# Nanobody substitutions against a BclA C-terminal domain

The target was a BclA C-terminal domain-containing protein from Lachnospiraceae.

Target sequence: MPLVFDRNGAVLGDAVVHGQNSPDITIRQPGTYYVSFHGAVTPGPGAAFPLSVRLFLTSQGTEVAGASAVHTFTAPGTTAGMSFSQILDVSSAPAVLQVNSEGGGFIYGEVNICVIKLY

Starting nanobody, numbered sequentially along the chain: EVQLQASGGGLVQPGGSLRLSCAASGITISDLFLSWYRQAPGKQREVVATILPDGQTFYQDSVEGRFTISRDMAKNTVYLQMNSLKPEDTAVYFCNAIRADPYPEEYWGQGTQVTVSS

Here is the predicted structure of the unmutated complex.
Amino acid sequence: MPLVFDRNGAVLGDAVVHGQNSPDITIRQPGTYYVSFHGAVTPGPGAAFPLSVRLFLTSQGTEVAGASAVHTFTAPGTTAGMSFSQILDVSSAPAVLQVNSEGGGFIYGEVNICVIKLY
Amino acid sequence: EVQLQASGGGLVQPGGSLRLSCAASGITISDLFLSWYRQAPGKQREVVATILPDGQTFYQDSVEGRFTISRDMAKNTVYLQMNSLKPEDTAVYFCNAIRADPYPEEYWGQGTQVTVSS
């Protein structure tokens, strides 16, 4: 399930576009990009433990190798800070990036993503 | 107020060299992504070189081996050494700085003209 970015996680440079309250980060130019994600994750109500969350970046729906993070919760009411970064080669534009989650229903806070064209 | 002041452009013959400077004020460059962009007439602005906070560098294929991005932490300045200049390098060059964490912010310098012409 893709995460929605509302007003943080700046999309940087001329080549990258993000609409408010959208899961979509659109790359408008081919190139090599640095992508970093930071966010806080809390188990949703009714979860059974142990509960693992995996966050991962997709480009055009395909997972970007190495752009992922995993955490295992052992109790309700706990929050984990999660982050990843990766260099991504975009061979054709437009390309839509999203951060997706799997493992259950989670509550997200303080999410941000930074996308920088390197060359 | 954060300012990036780019300088060092000029007119040069093919095969010549120029060194661009971008002095930063109001922000310390040590943790920033620093890039040089260029824009030729009628073309989209493009990144030619980037240096990451850890010192890793990246170059557009057309300039690799001829251009070198570097920084001087004591002078709070990023540089672009341009060697073996070609007419196709003619453009306005801009420096760019991005702070990725905790809240991403982007800053642009004013352009400096580089003209490579015989």

All structures and binding effects described here were computed rather than measured.

## The CDR3 loop and position 59

The first mutant, Y59I/P104N, was predicted to bind far worse than the starting design. In that design, the nanobody's P104 in CDR3 lay against target G9, A10, L12 and C114, while Y59 in CDR2 only grazed target Y119. The mutant could not be placed reliably on the target, so its contacts were unknown.

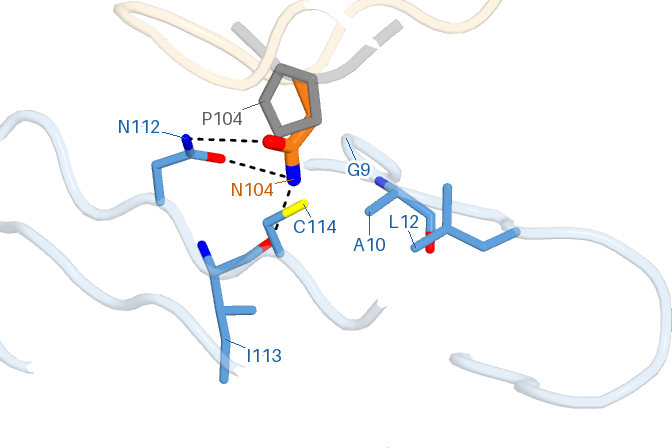
P104N near target G9, A10, L12 and C114, with the old side chain in gray, the new one in orange and target residues in blue. Each close-up shows one of several predicted models, with close polar atoms joined by dashes; the discussion ignores those that don't recur across predictions.

D101S/P104N also had a strongly negative predicted effect and no dependable binding geometry. D101 had made only marginal contact with target H38. The shared substitution suggested that this version of CDR3 relied on proline's rigidity or nonpolar ring, although neither mutant tested P104N alone.

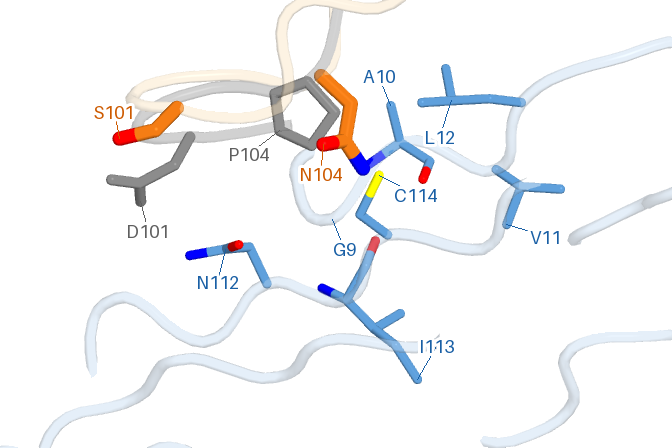
P104N and D101S overlaid on the earlier design's pose, near target G9, A10, L12 and C114.

With F33L/Y103S, the modelled interaction was essentially unchanged. Leucine in CDR1 rested on target Y34 and I116, as phenylalanine had, and S103 brushed target N112, whereas Y103 had had no consistent partner. The hydrogen bond from framework Q44 to target Q29 disappeared, as did the contacts of P104 with target G9 and E106 with target L12. The starting design was retained.

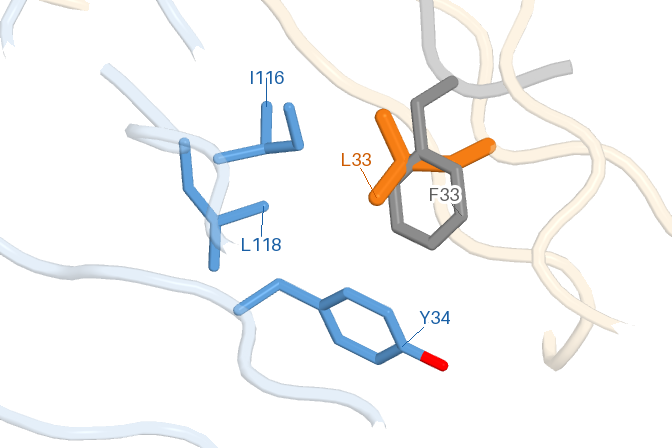
F33L beside target Y34, I116 and L118.

F58Y/Y59H was predicted to bind worse, and its placement was uncertain. The nanobody's F58 had covered target L118 and Y119. An added hydroxyl may have suited this hydrophobic patch poorly, but the histidine could equally have been responsible.

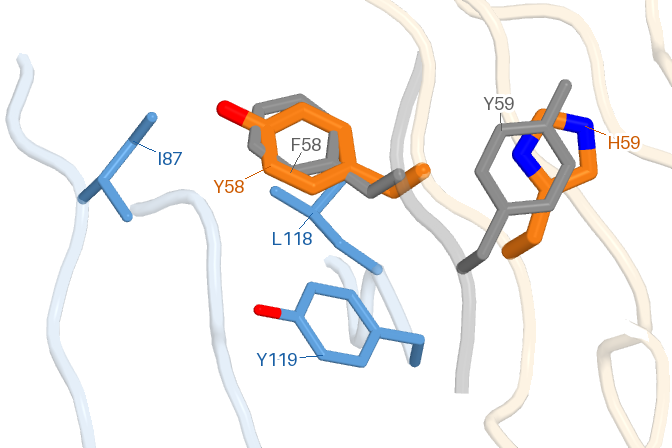
F58Y and Y59H near target I87, L118 and Y119.

For Y59I/Y103S, the predicted effect was positive, and this mutant became the best design so far. I59 still only grazed target Y119, and S103 lightly touched target N112. The clearer changes lay elsewhere: P104 gained contact with target V11, while I98 and E106 left target L12. CDR3 appeared to have shifted, although these contacts did not explain the gain or show which substitution caused it.

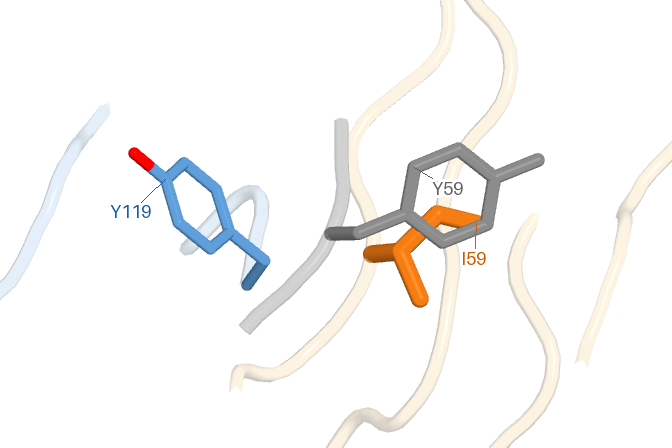
Y59I beside target Y119.

## CDR1 and CDR3 on the target strands

The modelled interaction became much weaker with F33L/Q56R, for which no reliable complex emerged. In the best design so far, F33 reached target Y34, I116 and L118, while Q56 had no steady partner. Since F33L had been tolerated earlier, the long, charged arginine was a plausible cause, though the background had also changed.

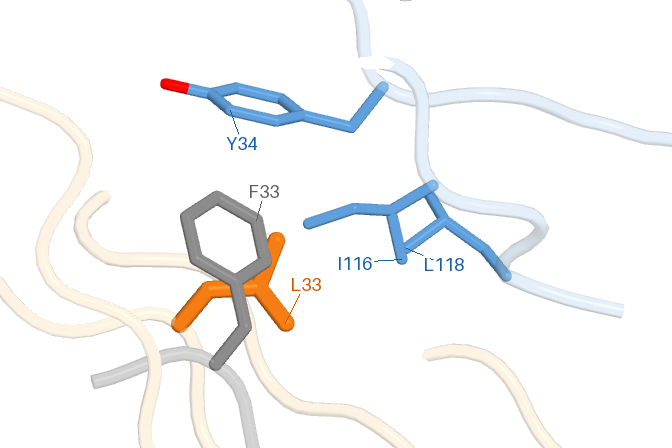
F33L near target Y34, I116 and L118.

I59Y/A100L/P104T was predicted to bind worse. The restored tyrosine remained peripheral, and L100 met target C114 as alanine had. T104, however, lay against target A10 instead of proline's partners V11, N112 and C114. The nanobody's D101 also lost the hydrogen bond and packing it had by then established with target H38, suggesting a less well seated loop.

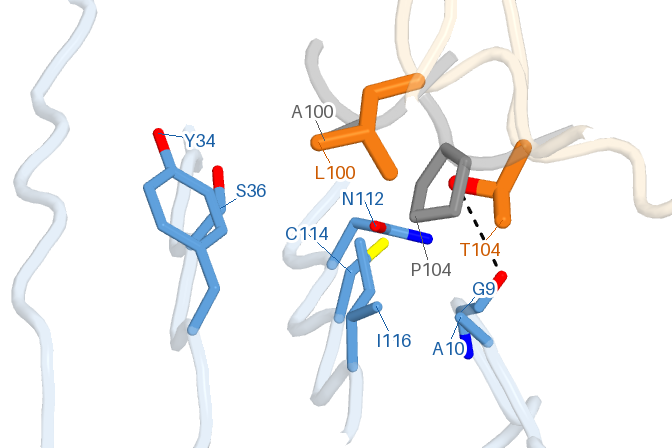
P104T and A100L near target A10, Y34, N112 and C114.

The predicted effect of F33L/A100L/P104N was likewise negative. L33 kept target Y34 and I116 but did not reach L118, and L100 lay on target Y34 instead of C114. N104 hydrogen-bonded to target N112 and touched C114, but lacked proline's contact with target V11. Although P102 now rested on target H38, D101 lost its hold on that histidine, possibly leaving its charge poorly compensated.

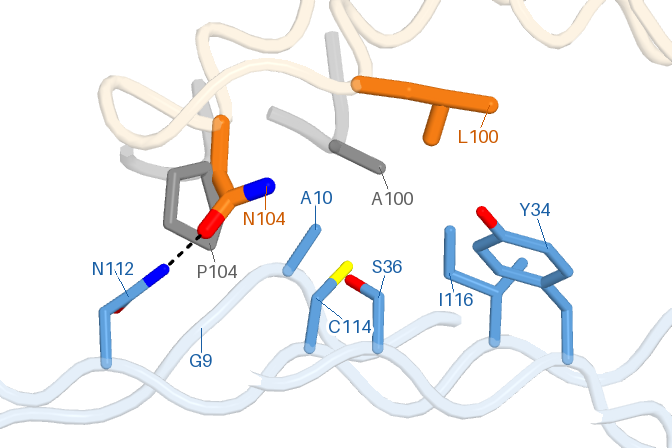
P104N and A100L near target Y34, S36, N112 and C114.

D101S/P104N/E105H made the modelled interaction far weaker. It replaced both the aspartate bonded to target H38 and the proline seated on target V11, N112 and C114, along with a glutamate that merely skimmed V11. Without a trustworthy structure, any compensating contacts could not be assessed.

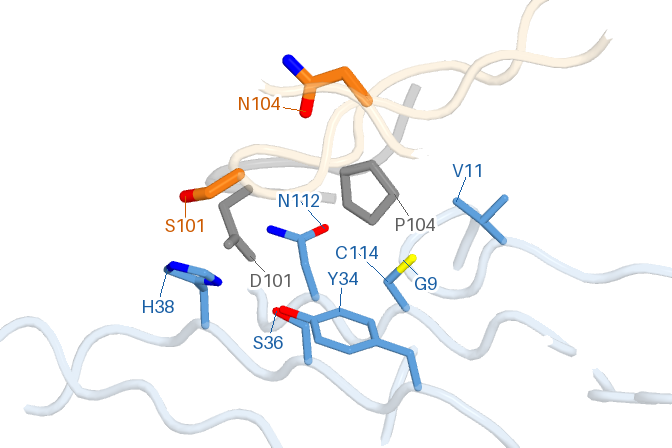
D101S and P104N overlaid on the earlier design's pose, near target V11, H38, N112 and C114.

F33L/P104N was also predicted to bind far worse, with no settled position on the target. It altered the nanobody's contacts with target Y34, I116 and L118 and with target V11, N112 and C114 at once. Every mutant carrying N104 had so far fared poorly, but always with other substitutions present.

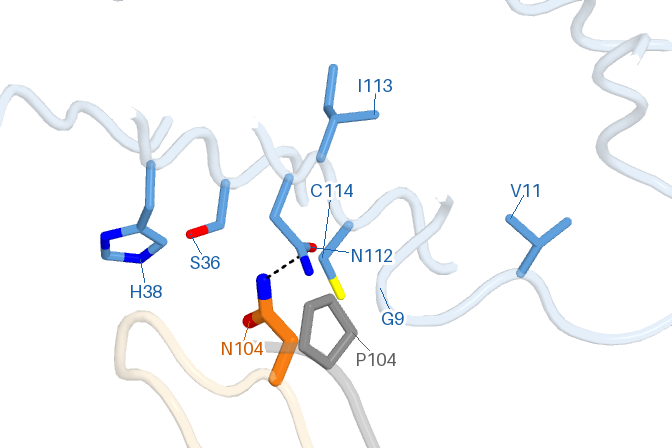
P104N near target V11, S36, N112 and C114.

With F33L/A100L/D101S, the modelled interaction grew stronger, and all three substitutions were carried forward. L33 retained target Y34 and I116 while giving up L118, and L100 spanned target Y34 and C114, where alanine had reached only C114. S101 lost the hydrogen bond to target H38, keeping only slight contact. Elsewhere, L52 gained contact with target Y34, F58 with target I87, and I98 with target C114. Broader hydrophobic coverage may have outweighed the lost bond, although no single substitution could be credited.

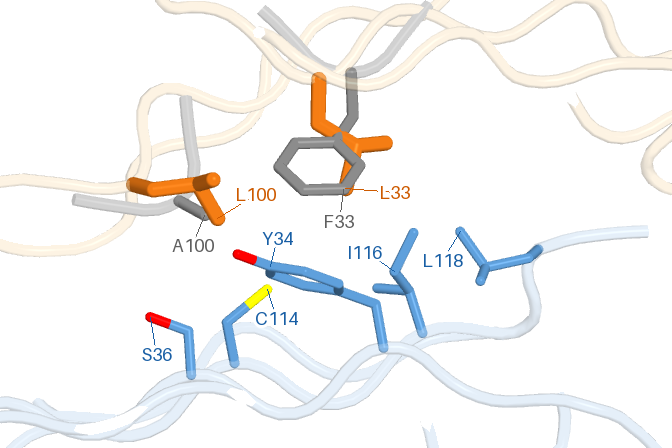
F33L and A100L near target Y34, C114, I116 and L118.

P104N/E105H was predicted to bind better still and became the best design so far. Proline had lain on target V11 and N112. Asparagine kept those contacts, added C114, and hydrogen-bonded to the side chain and backbone of target S36 and to target N112. Its own backbone also bonded to N112. Unlike proline, asparagine offers both a polar side chain and a backbone NH, which suit these polar strand residues. H105 stayed marginal to target V11, and L100 lost target C114.

This design differed from the poorly performing D101S/P104N/E105H mutant only by F33L/A100L, and from the F33L/A100L/P104N mutant only by D101S/E105H. The value of N104 therefore seemed to depend on the surrounding residues, perhaps because together they positioned the loop.

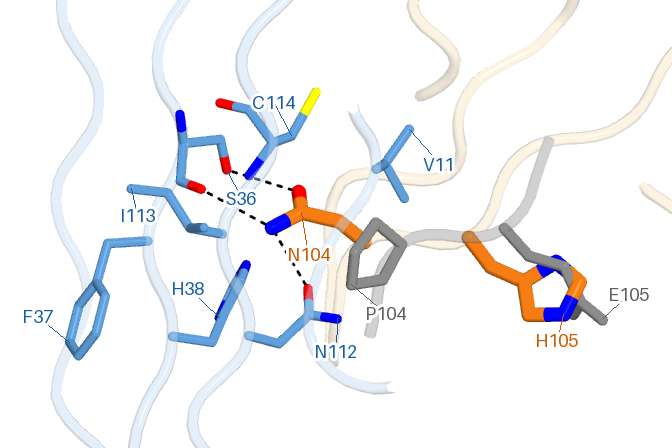
P104N and E105H near target V11, S36, N112 and C114.

## The hydrophobic patches and the CDR3 tip

L33M/F58L/I98D had a large negative predicted effect and gave no credible bound arrangement. It changed L33 on target Y34 and I116, F58 on target L118 and Y119, and I98 on target V11, C114 and I116. Putting a charged aspartate against a nonpolar surface was chemically the most suspect change, but it was not isolated.

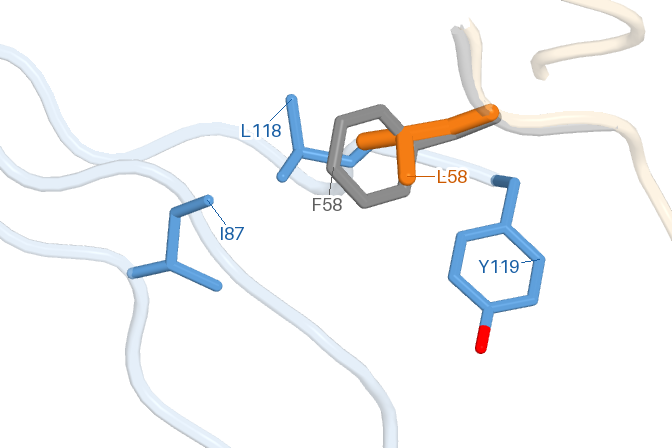
F58L overlaid on the earlier design's pose, near target I87, L118 and Y119.

The modelled interaction was also far weaker for I59F/P102S/S103D. F59 remained at the fringe of target Y119, and D103 scarcely met target N112. S102 lacked the backbone hydrogen bond that P102 had made to target H38, and N104 lost its backbone bond to target N112. Removing the proline or adding a charge may have unsettled the tip of CDR3.

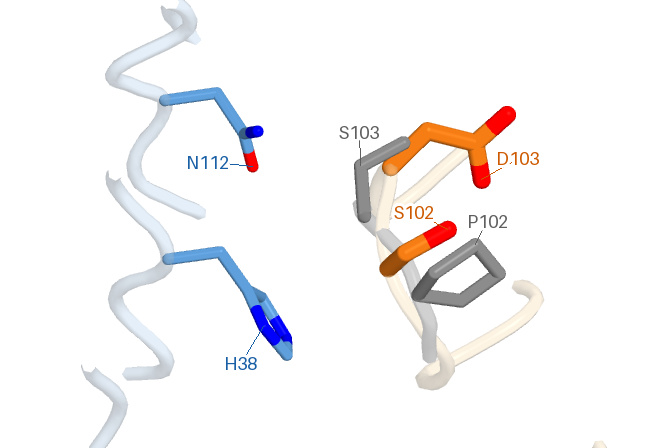
S103D and P102S beside target H38 and N112.

R99L/S103Y/N104V was predicted to bind worse. Position 99 had no lasting target contact with either residue. Y103 gained packing on target E110 and N112, and L100 regained target C114. V104 preserved asparagine's packing and its backbone bond to target N112, but lost the other hydrogen bonds to target S36 and N112, while P102 lost its bond to target H38. The added packing apparently did not make up for these polar losses.

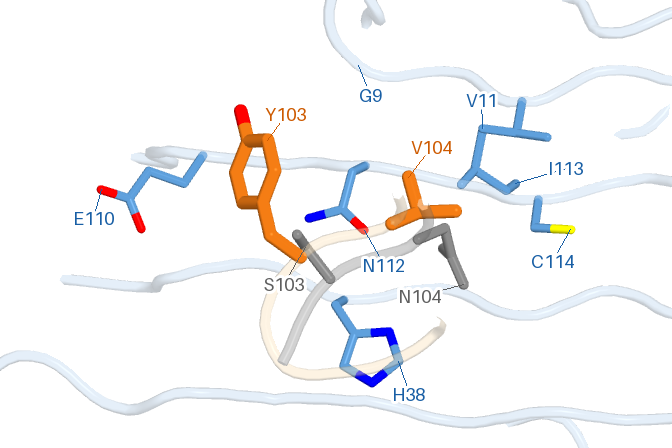
N104V and S103Y near target V11, E110, N112 and C114.

For F58S/L100P, the predicted effect was strongly negative, and the binding geometry was unresolved. Serine removed the ring that had covered target L118 and Y119. Proline replaced a leucine that had rested on target Y34 and bonded through its backbone to target H38, and it would also have constrained the loop. Either change could have accounted for the result.

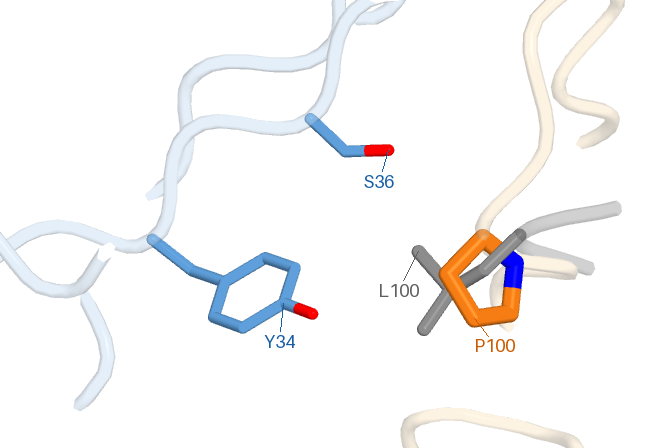
L100P overlaid on the earlier design's pose, near target Y34 and S36.

## The interface as a whole

The best design overall was the P104N/E105H mutant, which carried F33L/Y59I/A100L/D101S/Y103S/P104N/E105H relative to the start. It was predicted to bind far better than the starting nanobody, with a confidently modelled interface.

Final sequence: EVQLQASGGGLVQPGGSLRLSCAASGITISDLLLSWYRQAPGKQREVVATILPDGQTFIQDSVEGRFTISRDMAKNTVYLQMNSLKPEDTAVYFCNAIRLSPSNHEYWGQGTQVTVSS

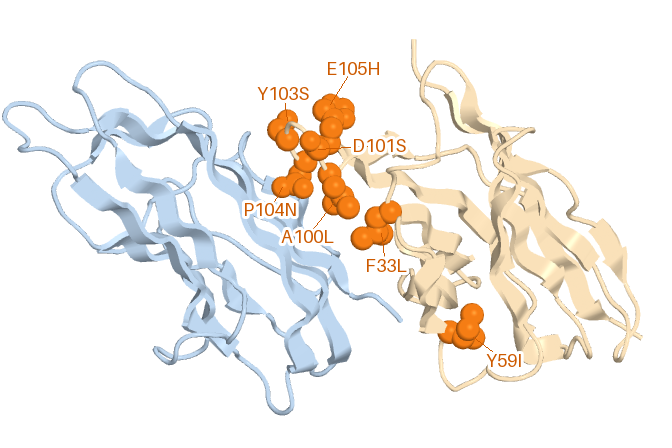
The final complex, with the target in pale blue, the nanobody in pale orange and side chains that differ from the start as orange spheres.

The predictions favored hydrophobic coverage of the target's strands, with nanobody L33, L52 and L100 around target Y34, L33 also on target I116, and I98 across target V11, C114 and I116. At the target's C-terminus, they favored keeping aromatic F58 on L118 and Y119. Framework V47 packed there too, T50 hydrogen-bonded to the backbone of target L118, and R45 formed a salt bridge with target D14, although these positions were never varied.

In CDR3, the predictions favored backbone hydrogen bonds from L100 and P102 to target H38, small serines at 101 and 103, and an asparagine at 104 bonding to target S36 and N112. That asparagine was favored only in the design that also carried L33, L100, S101 and H105. Combinations that replaced F58, put a charge at 56, 98 or 103, introduced proline at 100 or removed it from 102 were disfavored, although none of these substitutions was assessed alone.